Designing a minibinder against a CsgH-like protein

The target is a CsgH-like domain-containing protein from the Rhizobium/Agrobacterium group, possibly just one domain of it. Its site is a mostly β-strand surface. The fourth strand of an 81-residue minibinder pairs with a target strand, backbone to backbone, while the binder's first helix lies against the neighbouring side chains.

Target sequence: MIAALPPVHCIIEHHKETGGTMTLVPTIESDGRGEGSYQFEIFSNSSGNTSSNVQGGDFQKDDPGRLALSRSTVSVSPNGWSARLTVYGPNGEKLCVVSVP

Starting binder: MRIKYFSLENLDKDKPEEEITLRPKVSEDRISISIRIGSHLFNGNATKSLKSIKRMKDALLRQIREATGGKFKLTLEIEEN

Backbone model:
Amino acid sequence: MIAALPPVHCIIEHHKETGGTMTLVPTIESDGRGEGSYQFEIFSNSSGNTSSNVQGGDFQKDDPGRLALSRSTVSVSPNGWSARLTVYGPNGEKLCVVSVP
Amino acid sequence: MRIKYFSLENLDKDKPEEEITLRPKVSEDRISISIRIGSHLFNGNATKSLKSIKRMKDALLRQIREATGGKFKLTLEIEEN
Repeated sequence: MIAALPPVHCIIEHHKETGGTMTLVPTIESDGRGEGSYQFEIFSNSSGNTSSNVQGGDFQKDDPGRLALSRSTVSVSPNGWSARLTVYGPNGEKLCVVSVP
Repeated sequence: MRIKYFSLENLDKDKPEEEITLRPKVSEDRISISIRIGSHLFNGNATKSLKSIKRMKDALLRQIREATGGKFKLTLEIEEN
């Protein structure tokens, strides 16, 4: 059956870049195949001003292993950011959630 | 697909008025929304599927409520072609 993914692990890869930027790669890991969707939120606060971003989309997982859902490069202060990844199955069921740092 | 109607309504009439700016945009493969309420900026983008767009709308509304403490209604109507 391929209507829903088997157990899914949410991962937010993050890498500090030169010049104070951060590269964020919301990623899923699963041994199965299937369709799903995701929502990736990036939060930043600087000097009392809140900025947030939400990205959403659909995905198709055809192979076992890791699948990068998107890639974002953001300018953040070291302690003024966070991110959250939520992954959903084809019927809208929440499969996993992760936050960083 | 295109945006038919987009609005943000403050449901709490006891709160001081803050400037609200709305910027919807549609590109070839995504729909984007930028909303400013006072010192807060909320950006969202989604692929062109009704499911993804609805989740983006719900997330933006949650983020606005969490950041401002206010009650808002966000309406986004999409016309499919």

Every structure and binding effect described here is computed rather than measured. Each candidate makes one or two edits to the parent, the best binder so far, and is compared with it. Edits carry forward only when a candidate becomes the parent.

Q: Binder Q63, on the helix, hydrogen-bonds to target E41 and S52 and rests against F43. What does Q63N do?

A: It is predicted to impair binding, and the candidate cannot be placed reliably on the target. Asparagine keeps the amide but is one carbon shorter, so it may fall short of those partners.

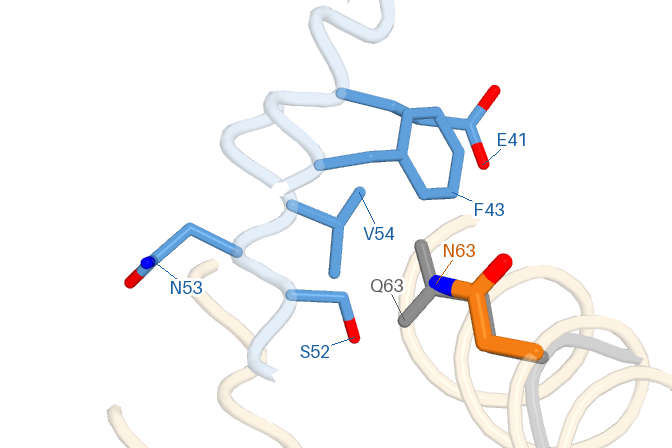
Q63N overlaid on the parent's pose, with the old side chain gray, the new one orange, and target residues including E41, F43 and S52 blue. These views use one predicted model apiece and draw its polar contacts as dashes; the description keeps to bonds found in a majority of the models.

Q: Binder T47, on the pairing strand, bonds to the backbone of target G56 and lies against G57. How does T47E fare?

A: Predicted affinity decreases, with no dependable structure to show why. Threonine's compact, β-branched side chain favors strands and may fit here better than a longer one.

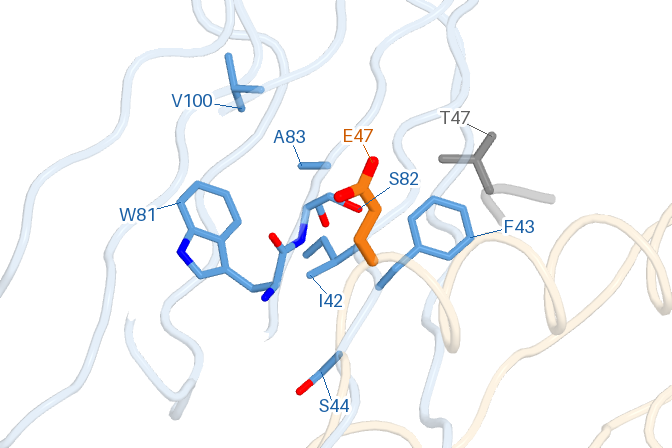
T47E overlaid on the parent's pose, with target I42, F43, S44 and W81.

Q: Binder S39, in a loop, grazes target N49 and T50, while binder Q63 bonds to target E41 and S52. What about S39L + Q63V?

A: This candidate is predicted to bind worse, and its placement is uncertain. Valine cannot make glutamine's side-chain hydrogen bonds, a plausible cost, though either edit could be responsible.

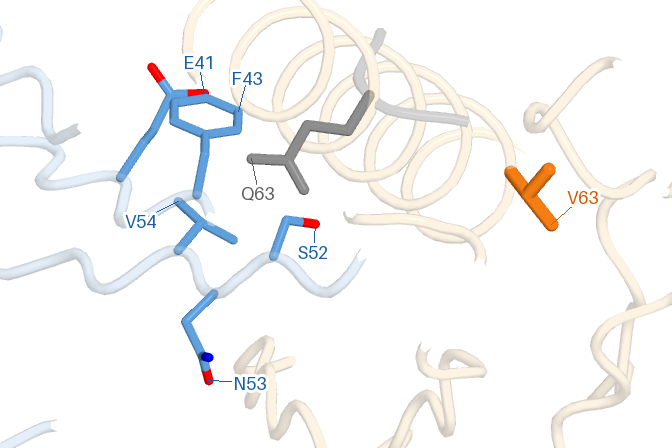
Q63V overlaid on the parent's pose, with target E41, F43 and S52.

Q: Binder N43 pairs with the backbone of target S52 and V54 and leans on N53. What follows from N43A?

A: The modelled interface deteriorates, leaving no trustworthy contacts to inspect. Alanine can still make backbone bonds in principle, so the asparagine side chain probably contributes something of its own.

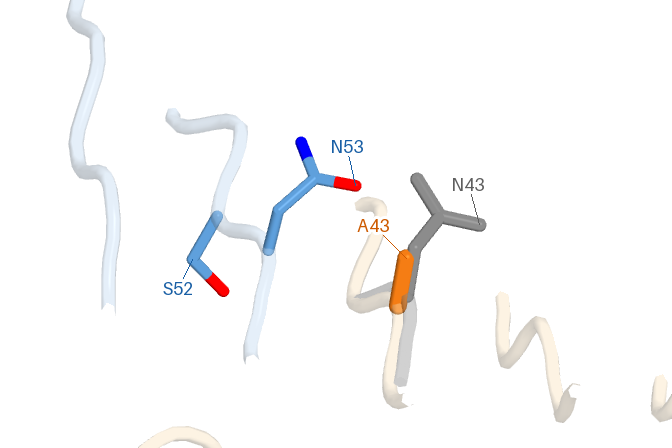
N43A overlaid on the parent's pose, with target S52 and N53.

Q: Binder S39 brushes target N49 and T50, and binder G44, on the pairing strand, just reaches target V54. What does S39E + G44I do?

A: Predicted affinity decreases, and no clear binding geometry emerges. Isoleucine may crowd a space that suits glycine, but the loop's new charge could also matter.

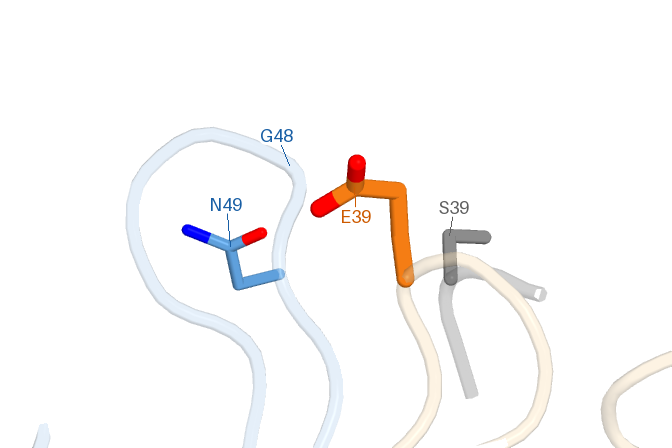
S39E, with target G48 and N49.

Q: Binder M56, on the helix, has only glancing contact with target Q39 and V54. How does M56R compare?

A: It is predicted to bind worse. Its contacts are unresolved, but a bulky, charged group may be a poor substitute for flexible, nonpolar methionine beside a valine.

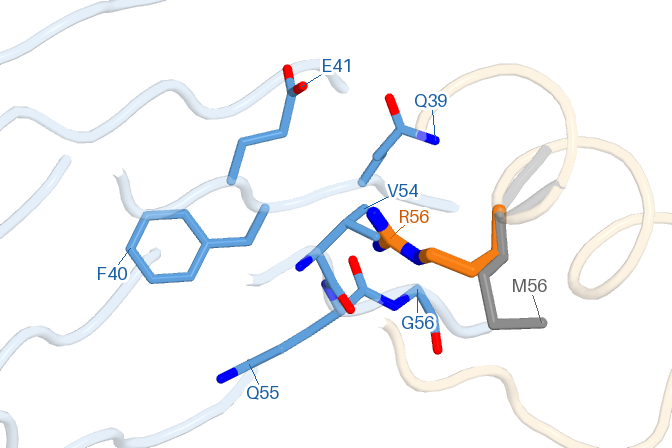
M56R overlaid on the parent's pose, with target Q39, E41 and V54.

Q: One helical turn along, binder A59 sits against target V54. What happens with A59Y?

A: The edit is predicted to impair binding, and the complex is poorly defined. Alanine lets a helix approach a sheet closely, and an aromatic ring may hold the two apart.

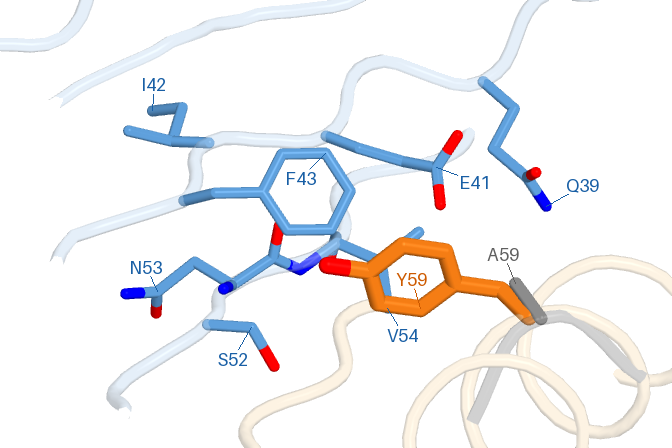
A59Y overlaid on the parent's pose, with target Q39, E41 and V54.

Q: Binder S49, in a loop, lightly contacts target D58, and binder A59 meets target V54. What comes of S49N + A59M?

A: The modelled interface deteriorates, with no settled arrangement of the chains. Crowding at binder position 59 would again fit, although this pair does not separate the edits.

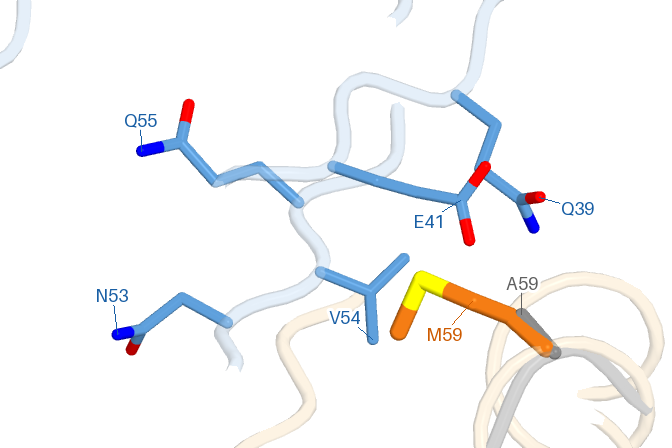
A59M overlaid on the parent's pose, with target Q39, E41 and V54.

Q: Binder N45 pairs with the backbone of target V54 and G56 and touches Q55, while binder A59 also contacts that valine. What about N45T + A59Q?

A: Predicted affinity decreases. One edit adds branching to the strand and the other adds polar bulk to the helix, and without a reliable structure the contacts cannot tell us which matters.

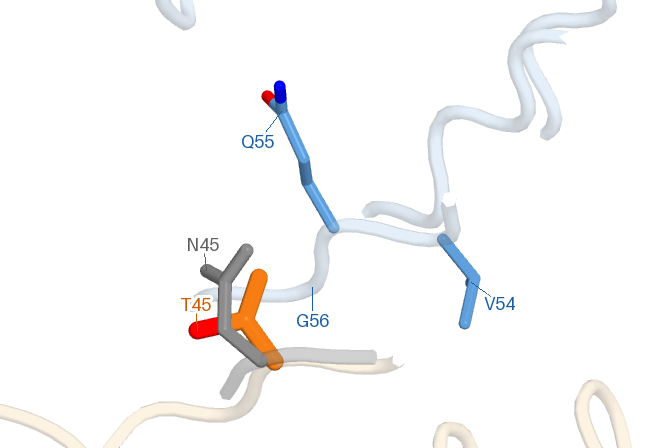
N45T overlaid on the parent's pose, with target V54, Q55 and G56.

Q: Binder T47 lies along target G56 and G57, and binder M56 skims target Q39 and V54. How does T47L + M56Y fare?

A: The pair is predicted to impair binding and gives no credible placement. Both side chains grow, and either may be too large for this closely fitted region.

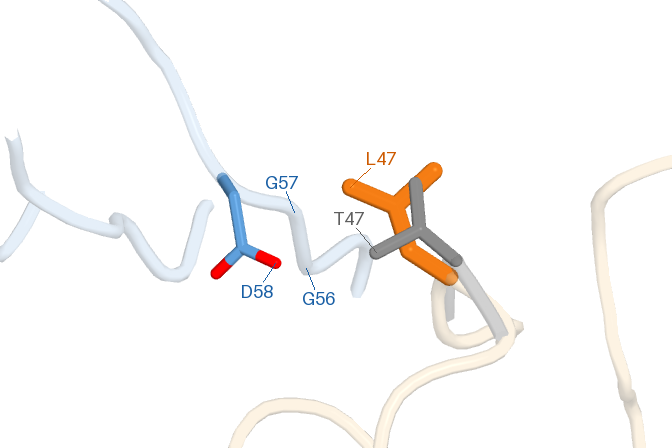
T47L overlaid on the parent's pose, with target G56, G57 and D58.

Q: Binder N45 bonds to the backbone of target V54 and G56 and rests on Q55. What does N45T do alone?

A: It is predicted to improve binding, and this candidate becomes the parent. Threonine keeps the same contacts, while binder H40 gains one with target N49. Its preference for strands probably steadies the pairing. This also points to A59Q as the liability in the earlier pair.

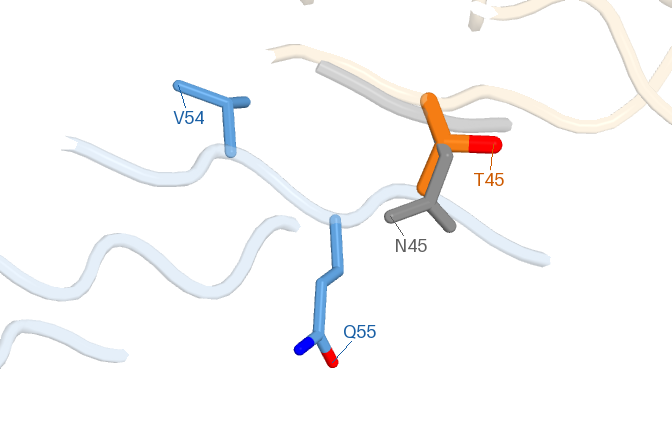
N45T, with target V54 and Q55.

Q: Binder F42, on the pairing strand, grazes target T50 and S52. Binder R55, on the helix, reaches target S37 and Y88. What follows from F42S + R55D?

A: Predicted affinity decreases sharply, and the binder's position becomes uncertain. Aspartate lacks arginine's reach and reverses its charge, while losing phenylalanine may loosen the binder's own fold. Either could contribute.

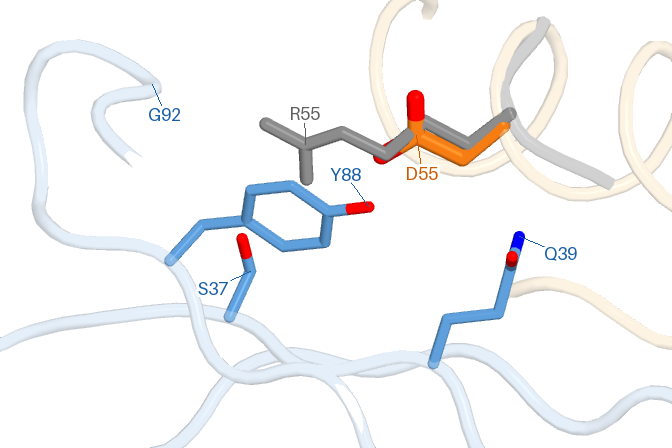
R55D overlaid on the parent's pose, with target S37, Q39 and Y88.

Q: Binder Q63 still hydrogen-bonds to target E41 and S52 beside F43. What happens with Q63H?

A: Predicted affinity increases greatly, making this the new parent. Histidine keeps both hydrogen bonds and nestles against all three target residues, although binder N43 loses its contact with target N53. The ring likely supplies a broad, rigid surface along with polar atoms at a suitable distance.

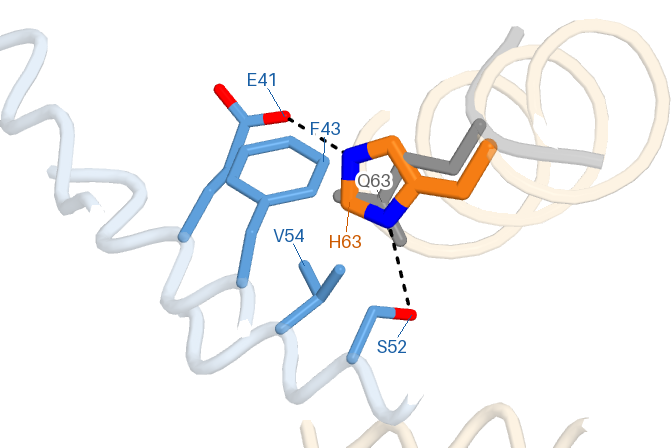
Q63H, with target E41, F43, S52 and V54.

Q: Binder G44 makes only marginal contact with target V54. How does G44Q compare?

A: It is predicted to bind far worse, with no dependable placement. Both candidates that replace this glycine fall behind, suggesting that a sizeable side chain does not fit or that the strand needs glycine's backbone freedom.

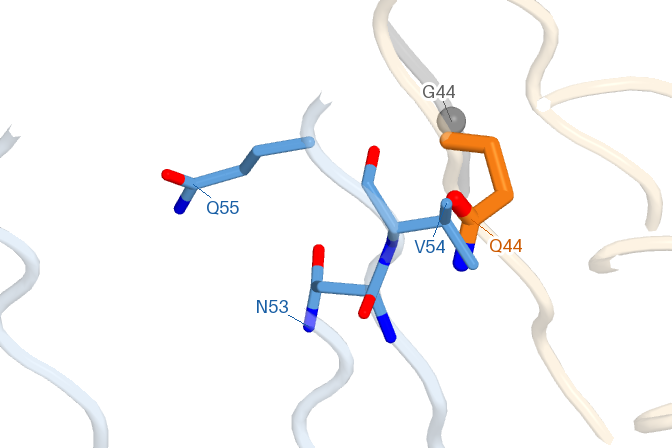
G44Q overlaid on the parent's pose, with target N53, V54 and Q55.

Q: Binder R62, on the helix, forms a salt bridge with target E41. What does R62K do?

A: Predicted affinity is about the same, so the parent stays. Lysine loses the bridge and sits near target R84, which is also positive, while binder N43 regains contact with target N53. The bridge may be worth little, or the changes may offset each other.

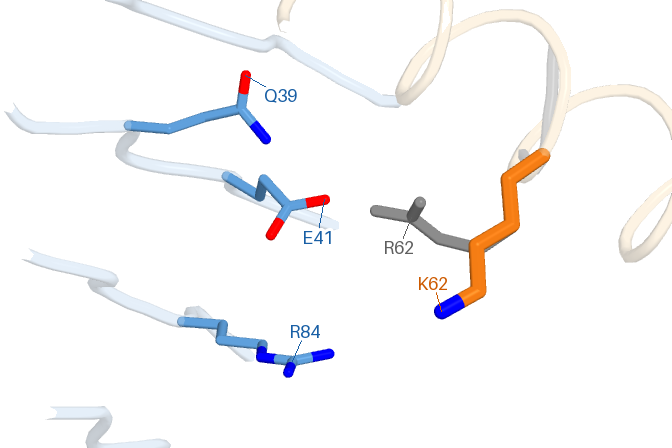
R62K, with target Q39, E41 and R84.

Q: Binder S49 brushes target D58, and binder S52, on the helix, just reaches target G57 and D58. What comes of S49N + S52V?

A: The modelled interface improves, and both edits enter the parent. Binder N49 lies against target D58 and hydrogen-bonds to it, and binder T47 gains a bond to the same residue. Binder V52 covers target G56 and G57. Asparagine's extra reach and valine's fit over the flat glycines may both help, but neither edit is tested alone.

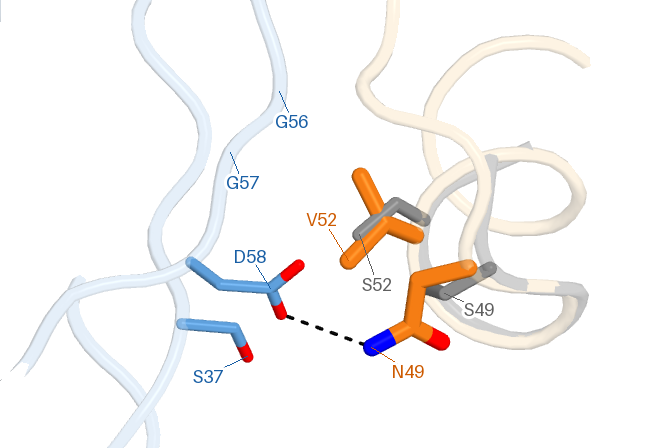
S49N + S52V, with target S37, G56, G57 and D58.

Q: Binder R55 hydrogen-bonds to target S37 and lies against Y88. How does R55Q fare?

A: The modelled interface deteriorates severely. Glutamine makes a backbone hydrogen bond to target Q39 but holds neither of arginine's partners. Binder M56 loses its own backbone bond to target Q39, and binder H40 loses contact with target N49. Arginine's length and flat, charged tip probably let it serve the serine and the aromatic ring at once.

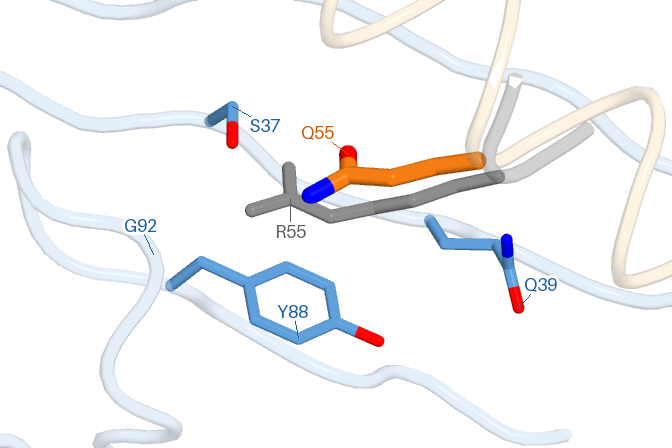
R55Q, with target S37, Q39, Y88 and G92.

Q: With binder R55 still spanning target S37 and Y88, what about R55Y?

A: This candidate is predicted to bind worse. Tyrosine keeps contact with target Y88, but the bond to target S37 disappears, as does the one from binder M56 to target Q39. Retaining the ring contact may explain why the setback is smaller than with glutamine.

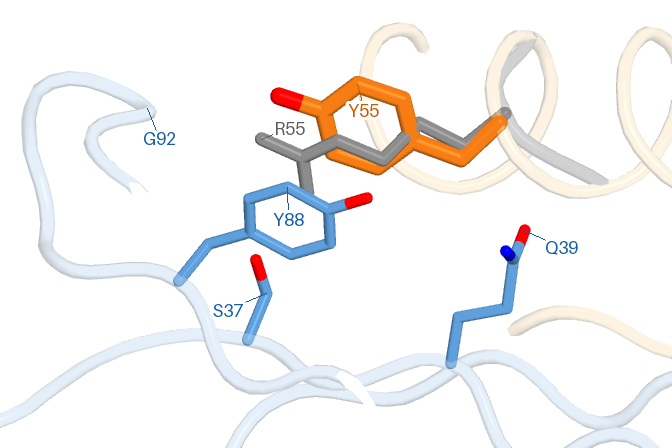
R55Y, with target S37, Q39, Y88 and G92.

Q: In the present parent, binder R62 bridges to target E41 and also lies near target R84. What does R62K do in this setting?

A: Predicted binding is essentially unchanged, and the parent keeps arginine. Lysine gives up the salt bridge while staying near target R84, which suggests that the bridge adds little overall.

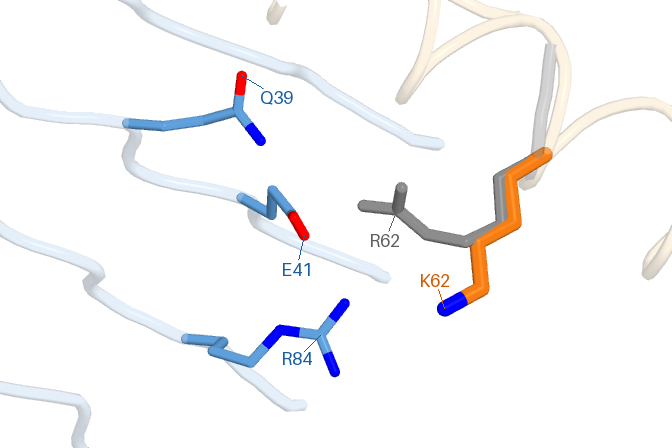
R62K, with target Q39, E41 and R84.

The best design overall carries N45T + S49N + S52V + Q63H. It is predicted to bind far better than the start, and its interface is modelled with confidence.

Final binder: MRIKYFSLENLDKDKPEEEITLRPKVSEDRISISIRIGSHLFNGTATKNLKVIKRMKDALLRHIREATGGKFKLTLEIEEN

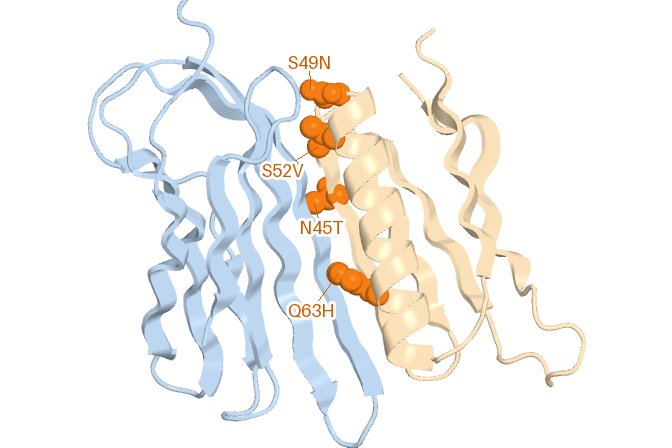
The final complex, with the target pale blue, the binder pale orange, and side chains that differ from the start as orange spheres.

The predictions favor a binder that pairs with the target strand from T50 to G56, using the backbone of binder L41, N43, T45 and T47. Threonine suits binder positions 45 and 47, asparagine is preferred to alanine at 43, and glycine is best kept at 44. At one end, binder S39 and H40 meet target N49. At the other, the favored combination is asparagine at binder position 49, bonding to target D58, with valine at binder position 52, covering target G56 and G57.

On the helix, the predictions favor histidine at 63 for target E41, F43 and S52, and arginine at 55 for target S37 and Y88. Nonpolar binder M56, A59 and L60 gather around target V54, while binder position 62 accepts arginine or lysine. The binder changes they argue against are short side chains at 63, replacing the arginine at 55, and added bulk at 44, 47, 56 or 59.